# Side-chain replacements in a minibinder against a HicB-like antitoxin

The starting design was a helical minibinder of 94 residues, which laid its fifth helix across a helix and neighbouring strands of its target, a HicB-like antitoxin domain-containing protein from Lawsonella. All structures and changes in binding were computed, and none was measured.

Target sequence: MHTINPIVTHGEQYWIVYVPEIGQYTQAKSMDDVAEQARDLAAVWLDIPMDDVEVGEVVTKPFSRVK

Starting binder: GLSIAEQVKELLKELDELLKKKEFKSDEEKKKAYKEAVNKIFSVMKKDPELAESILGDNFEILEEIVKTDPEKAARLLNHNASAGINAYFASLQ

Folding the sequences together gives this model.
Amino acid sequence: MHTINPIVTHGEQYWIVYVPEIGQYTQAKSMDDVAEQARDLAAVWLDIPMDDVEVGEVVTKPFSRVK
Amino acid sequence: GLSIAEQVKELLKELDELLKKKEFKSDEEKKKAYKEAVNKIFSVMKKDPELAESILGDNFEILEEIVKTDPEKAARLLNHNASAGINAYFASLQ
């Protein structure tokens, strides 16, 4: 079991999703998609099934860090 | 003509469509298609090194190495990483 804790920054039409456990980025079209996009990213990076990735705490960062 | 950033965005749309395709004639043909799509994006990004650094940073070298042995992994990671980076790039323009 691999636990990830995505860090999310809001955009106007998308969310930037950072997964610090693997040092990789993805994006999501909505907050509802963040966990799934992060799990898929981690599963690909680690070469494991998505079911072996657990999403723990999702942390939202202030907009200014995206600039 | 399209800017380098616009070309990358268009190629990323094509990559996303390729990753959604479920029907390849063979596993070898699938790997070839992914490798060609990824390398095409890399070649366009190299024309604008500042853009490449902004979108992928250190991941550019990492993905270049991965594509040599695992084109599908490289394609899926590039789709994640560069889509995030290119959308952030265009948002920063205005």

At one end of helix 5, binder K73 and R76 formed salt bridges with target D47 and D40, while L77 rested on target V44 and W45. In the middle, H80 hydrogen-bonded to target T26 and D40, and N81 to target Q24 and Y25. Farther along, S83, A84 and N87 met target Q27, T26 and Y14, respectively. This design served as the first lead.

## K73Y

The K73Y candidate was predicted to engage the target far less strongly than the starting design. Lysine had lain against target V44, W45 and D47, pairing its charge with the aspartate. Tyrosine kept the V44 contact and a hydrogen bond to the W45 backbone, but lost the salt bridge and the other packing. A positive charge probably mattered here.

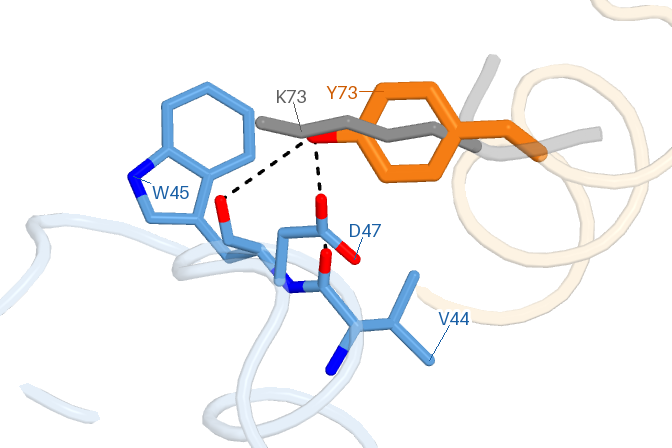
K73Y, with the old side chain in gray, the new one in orange, and target V44, W45 and D47 in blue. The close-ups each come from a single predicted structure, whose polar contacts are dashed; the text follows the consensus of the predictions, so the two can differ.

## L77W

L77W yielded a binder expected to grip the target far less firmly than the current lead. Tryptophan still touched target V44 and W45 and added a hydrogen bond to target Q24, but binder K73 stopped packing against target D47. The large ring may have crowded a site that suited leucine.

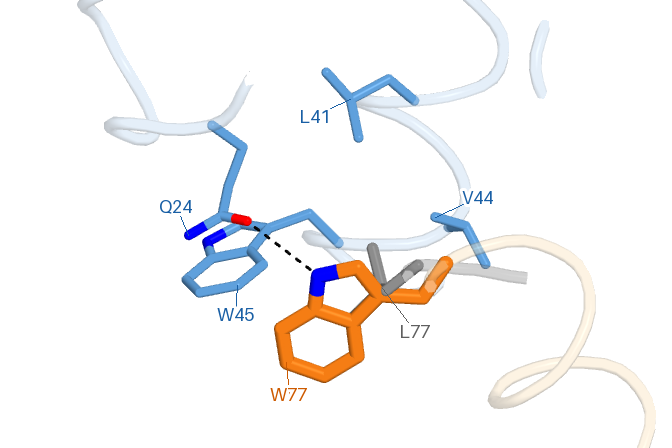
L77W beside target Q24, L41, V44 and W45.

## N81Q

Predicted binding improved with N81Q, and this candidate became the current lead. Asparagine had hydrogen-bonded to target Q24 and the backbone of target Y25. Glutamine, longer by one methylene, kept only the bond to Q24, so the contacts did not explain the gain.

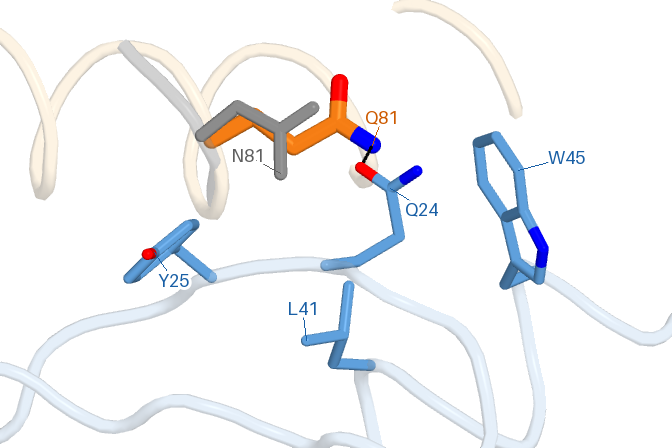
N81Q with target Q24, Y25, L41 and W45.

## N87D

Between N87D and the current lead, the computed advantage went to the candidate, and D87 was carried forward. Asparagine had contacted target Y14 and Q27. Aspartate kept the Q27 hydrogen bond and settled against the target's G11–Y14 loop, bonding to the backbone of E12, Q13 and Y14. Binder F90 and A91 also reached this loop.

A carboxylate is a good acceptor for backbone NH groups, which plausibly outweighed the like charge of nearby target E12.

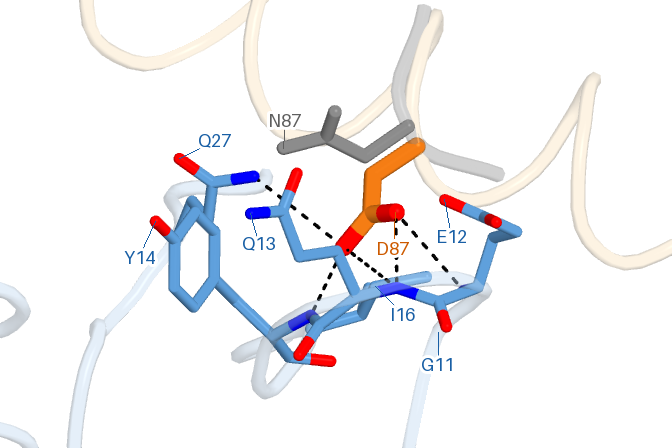
N87D with the target's G11–Y14 loop, I16 and Q27.

## H80Y/S83N

The H80Y/S83N candidate was modelled as engaging the target much more weakly than the current lead. H80 had hydrogen-bonded to target T26 and D40 and leaned on target L41, while S83 had met target Q27. The candidate could not be placed reliably, leaving its contacts unknown. Tyrosine may have been too large for the histidine site, but neither replacement was tested alone.

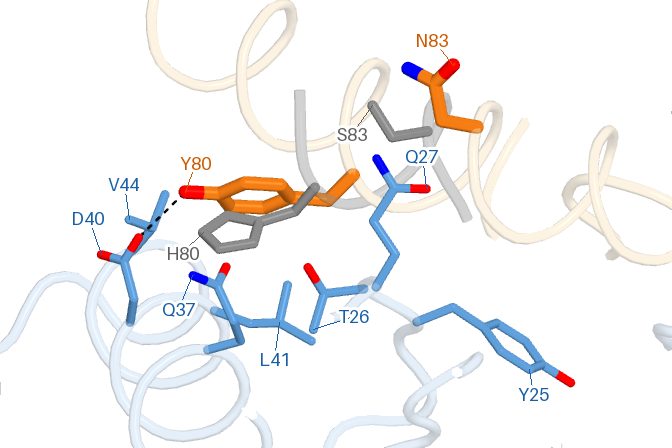
H80Y/S83N with target residues including T26, Q27, D40 and L41.

## K9R/Q81I

K9R/Q81I gave a binder with a firmer predicted grip, and both replacements entered the current lead. In helix 1, arginine retained the salt bridge that lysine had made with target E12. Isoleucine gave up the hydrogen bond to target Q24 and only grazed target Q24, Y25 and L41, while binder D87 gained packing against target Y14 and I16. Position 81 evidently did not need its hydrogen bond, although the gain could not be assigned to either replacement.

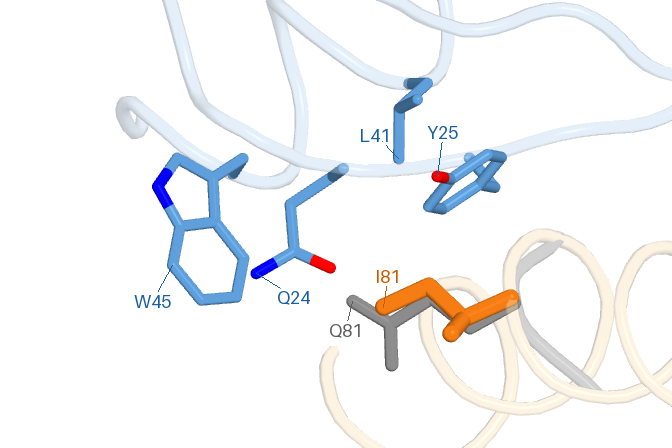
Q81I near target Q24, Y25, L41 and W45.

## L77P/I81V

Computed binding was severely impaired by L77P/I81V. Proline still met target V44 and W45, and valine reached W45 too, but binder K73 lost its salt bridge to target D47 and its contact with V44. Proline lacks the backbone NH that a helix uses for hydrogen bonding, so strain in helix 5 was a likely cause, though valine may have contributed.

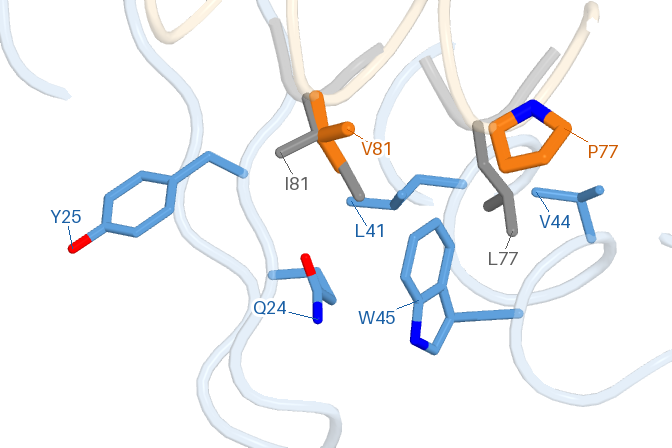
L77P/I81V with target Q24, Y25, L41, V44 and W45.

## R76K/A84N

Against R76K/A84N, the current lead held a large predicted advantage. Lysine lost arginine's salt bridge to target D40 and merely brushed target V44. Alanine had fitted against target I16, Y25 and T26, whereas asparagine hydrogen-bonded to target T26, Q37 and the Q27 backbone. The binder shifted, and its R9 and K73 salt bridges also disappeared. The new hydrogen bonds apparently could not repay these losses, whichever replacement caused the shift.

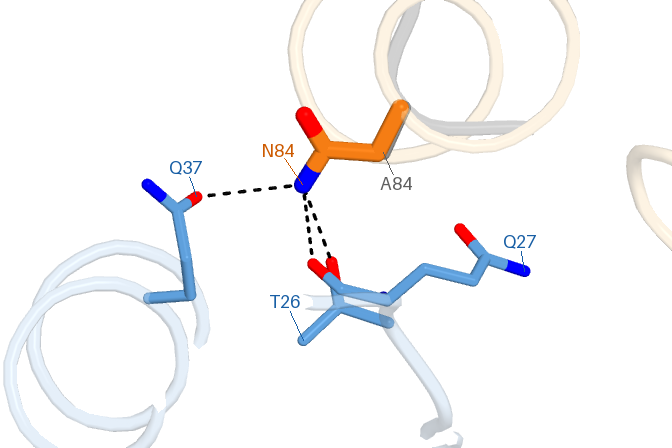
A84N with target T26, Q27 and Q37, the old binder superimposed on the new pose.

## S54K/D87N

The S54K/D87N candidate was predicted to engage the target less strongly than the current lead. Position 54, in helix 3, made no lasting contact with either side chain. Asparagine at 87 touched target Y14 and bonded to target Q27, but released the loop backbone, and binder R9, F90 and A91 lost their loop contacts. This pointed to D87N, in keeping with the earlier gain from the reverse replacement.

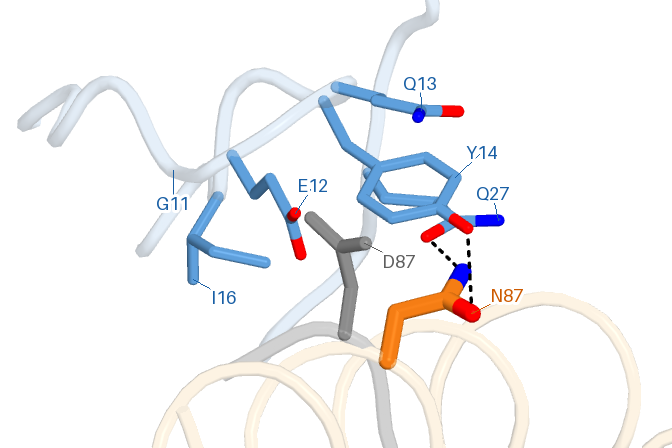
D87N beside the target's G11–Y14 loop, I16 and Q27.

## S54E/D87M

S54E/D87M produced a binder expected to hold the target less firmly than the current lead. E54 found no stable partner. Methionine lay against target Y14, I16 and Q27 without aspartate's bonds to the loop backbone, and the salt bridge from binder R9 to target E12 was lost. Nonpolar packing seemed a poor substitute for that polar network.

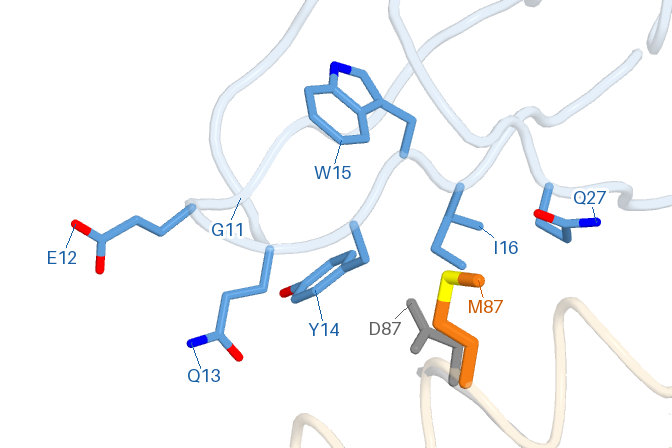
D87M with target residues G11 through I16 and Q27.

## E53D

Predicted binding was essentially preserved with E53D, and the current lead was kept. Neither acid made a persistent target contact from this helix 3 position, so shortening the side chain presumably cost little.

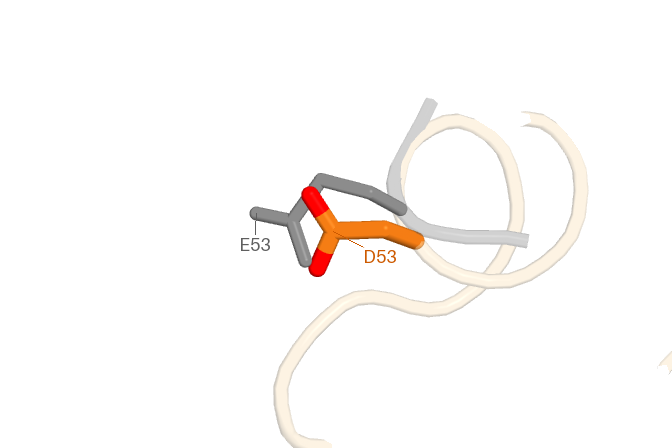
E53D, with no target residue near enough to draw.

## S54W

S54W and the current lead came out roughly tied in predicted binding, so serine stayed. Like serine, tryptophan formed no steady contact with the target. Its much larger surface apparently offered nothing without a partner to rest against.

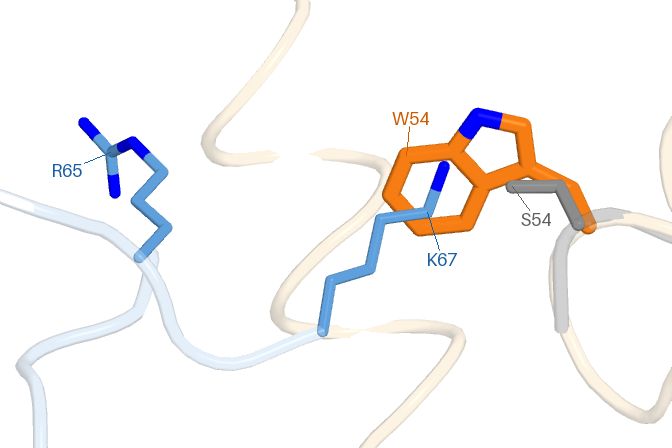
S54W with target R65 and K67.

## N59M/D87M

The N59M/D87M candidate was computed to engage the target more weakly than the current lead. In helix 4, M59 traded a hydrogen bond to target Q24 for packing against target Q24 and W45. M87 again met target Y14, I16 and Q27 without bonding to the loop backbone, and binder R9, F90 and A91 lost their loop contacts. D87M, shared with an earlier weakened candidate, was the likelier cause.

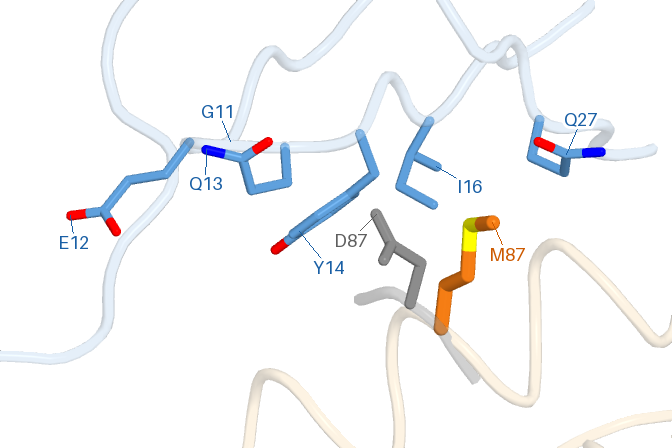
D87M near the target's G11–Y14 loop, I16 and Q27.

## I81E/D87N

I81E/D87N yielded a far looser predicted grip than that of the current lead. Glutamate lay against target Q24 and hydrogen-bonded to the target's Y25 backbone. This time N87 kept hydrogen bonds to the backbone of target E12, Q13 and Y14, so lost contacts hardly explained the size of the drop. Partly burying a charge at position 81 may have been costly, but I81E was not tested alone.

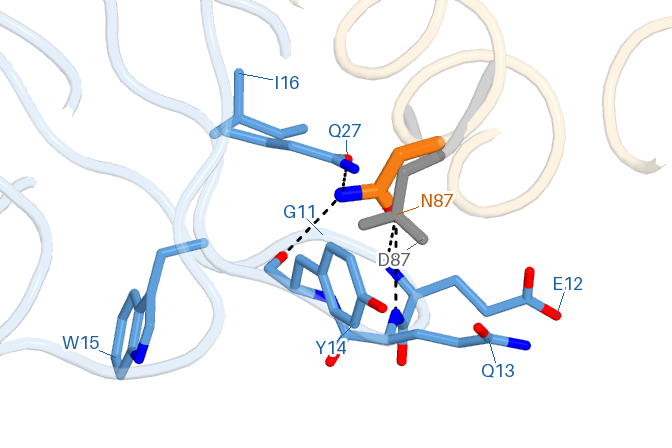
D87N with target residues G11 through I16 and Q27.

## S54D/K73M

Modelled binding was greatly impaired by S54D/K73M. In the current lead, S54 had no regular partner, whereas K73 touched target V44 and formed the salt bridge to target D47. No trustworthy pose emerged for the candidate. Methionine resembles lysine in shape but lacks its charge, so the result, together with K73Y, suggested that the charge was important.

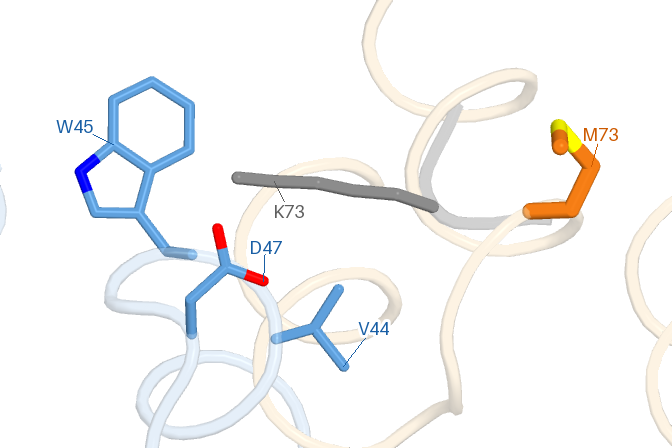
K73M with target V44, W45 and D47, the candidate superimposed on the earlier design's pose.

## E53H

Comparing E53H with the current lead gave a near tie in computed binding, and the replacement was not kept. Histidine, like glutamate, made no sustained target contact, suggesting that the interface did not depend on a negative charge here.

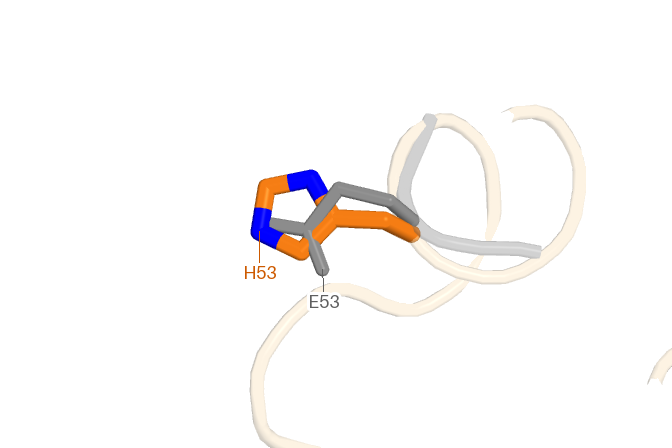
E53H, with no target residue close enough to show.

## D87Y

The D87Y candidate was expected to engage the target less strongly than the current lead. Tyrosine rested on target Y14 and Q27, but the bonds to the loop backbone vanished, along with the loop contacts of binder R9, F90 and A91. As a single replacement, it supported the inference that the loop preferred a compact carboxylate to a larger packing surface.

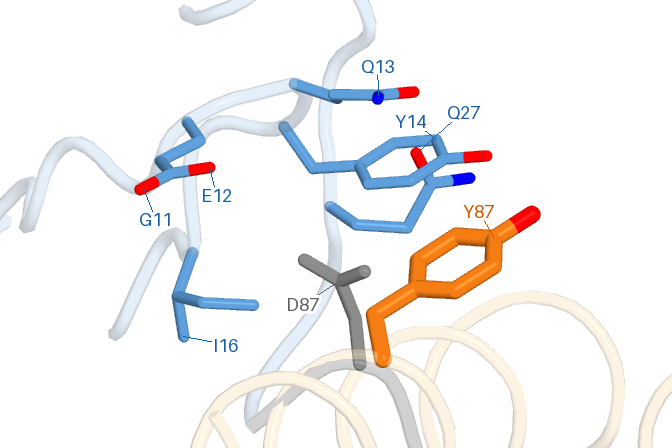
D87Y beside the target's G11–Y14 loop, I16 and Q27.

## D16Y/L77F

D16Y/L77F gave a binder predicted to grip far less firmly than the current lead. Binder position 16, in helix 1, only skimmed target K29 before and after. Phenylalanine added target Q24 and L41 to leucine's contacts, yet binder K73 lost its salt bridge to target D47. As with L77W, an aromatic ring appeared to unsettle the neighbouring lysine, although a cost from D16Y could not be excluded.

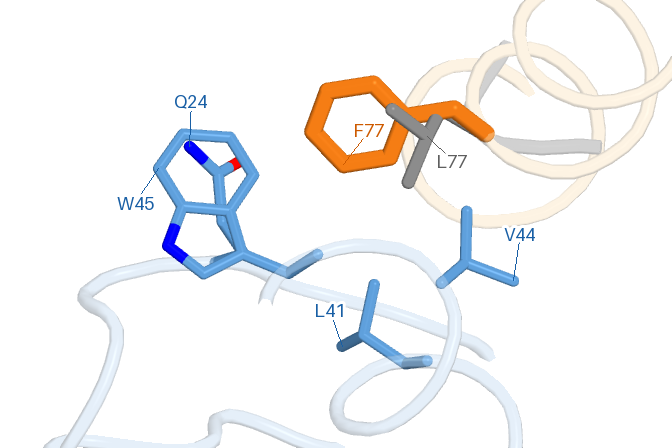
L77F with target Q24, L41, V44 and W45.

## G85Y

Predicted binding fell sharply with G85Y. Glycine had made no consistent target contact from this helix 5 position. Tyrosine reached target Y25 and R65, but binder D87 lost its packing against target I16, and F90 against target E12. The added bulk may have disturbed the seating of the far end of the helix.

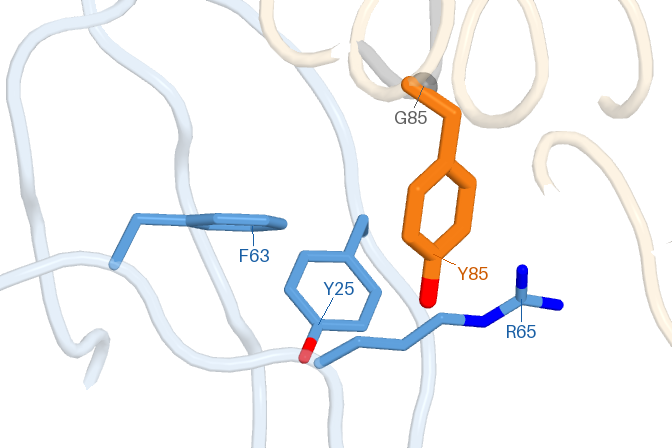
G85Y with target Y25, F63 and R65.

## K9R/N81I/N87D and what the target favored

The best design overall carried K9R/N81I/N87D, with position 81 having passed through glutamine. It was predicted to bind far better than the starting design, and its interface was modelled with confidence.

Final binder: GLSIAEQVRELLKELDELLKKKEFKSDEEKKKAYKEAVNKIFSVMKKDPELAESILGDNFEILEEIVKTDPEKAARLLNHIASAGIDAYFASLQ

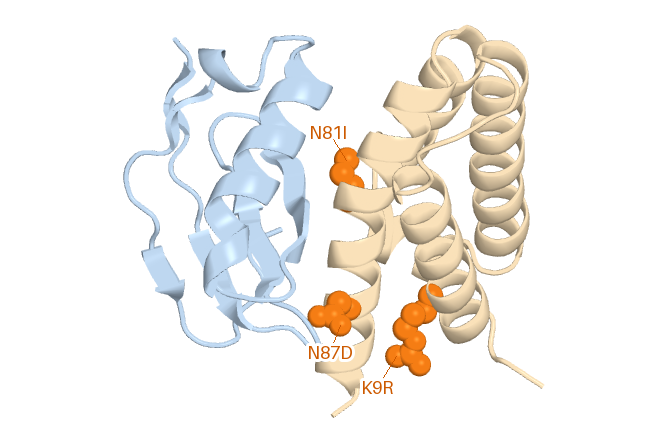
The final complex, with the target in pale blue, the binder in pale orange, and the side chains changed by K9R/N81I/N87D as orange spheres.

The predictions favored an interface carried by binder helix 5. Facing the target's helix, they favored positive side chains, K73 and R76, for target D47 and D40, with leucine at 77 against target V44 and W45. In the middle, H80 linked target T26 and D40, and the small A84 fitted against the strands, although positions 76, 80 and 84 were changed only in pairs. Position 81 did best as a lightly touching isoleucine, introduced together with R9, which paired with target E12. At 87, aspartate bonded to the target's loop backbone was preferred over asparagine, methionine and tyrosine.

The predictions disfavored candidates that removed the charge at 73, put an aromatic ring or proline at 77, placed an acid at 81, or added bulk at 80, 84 or 85. Single replacements at 53 and 54 made little difference. New contacts generally did not help when they came at the expense of the salt bridges or the hold on the target's loop.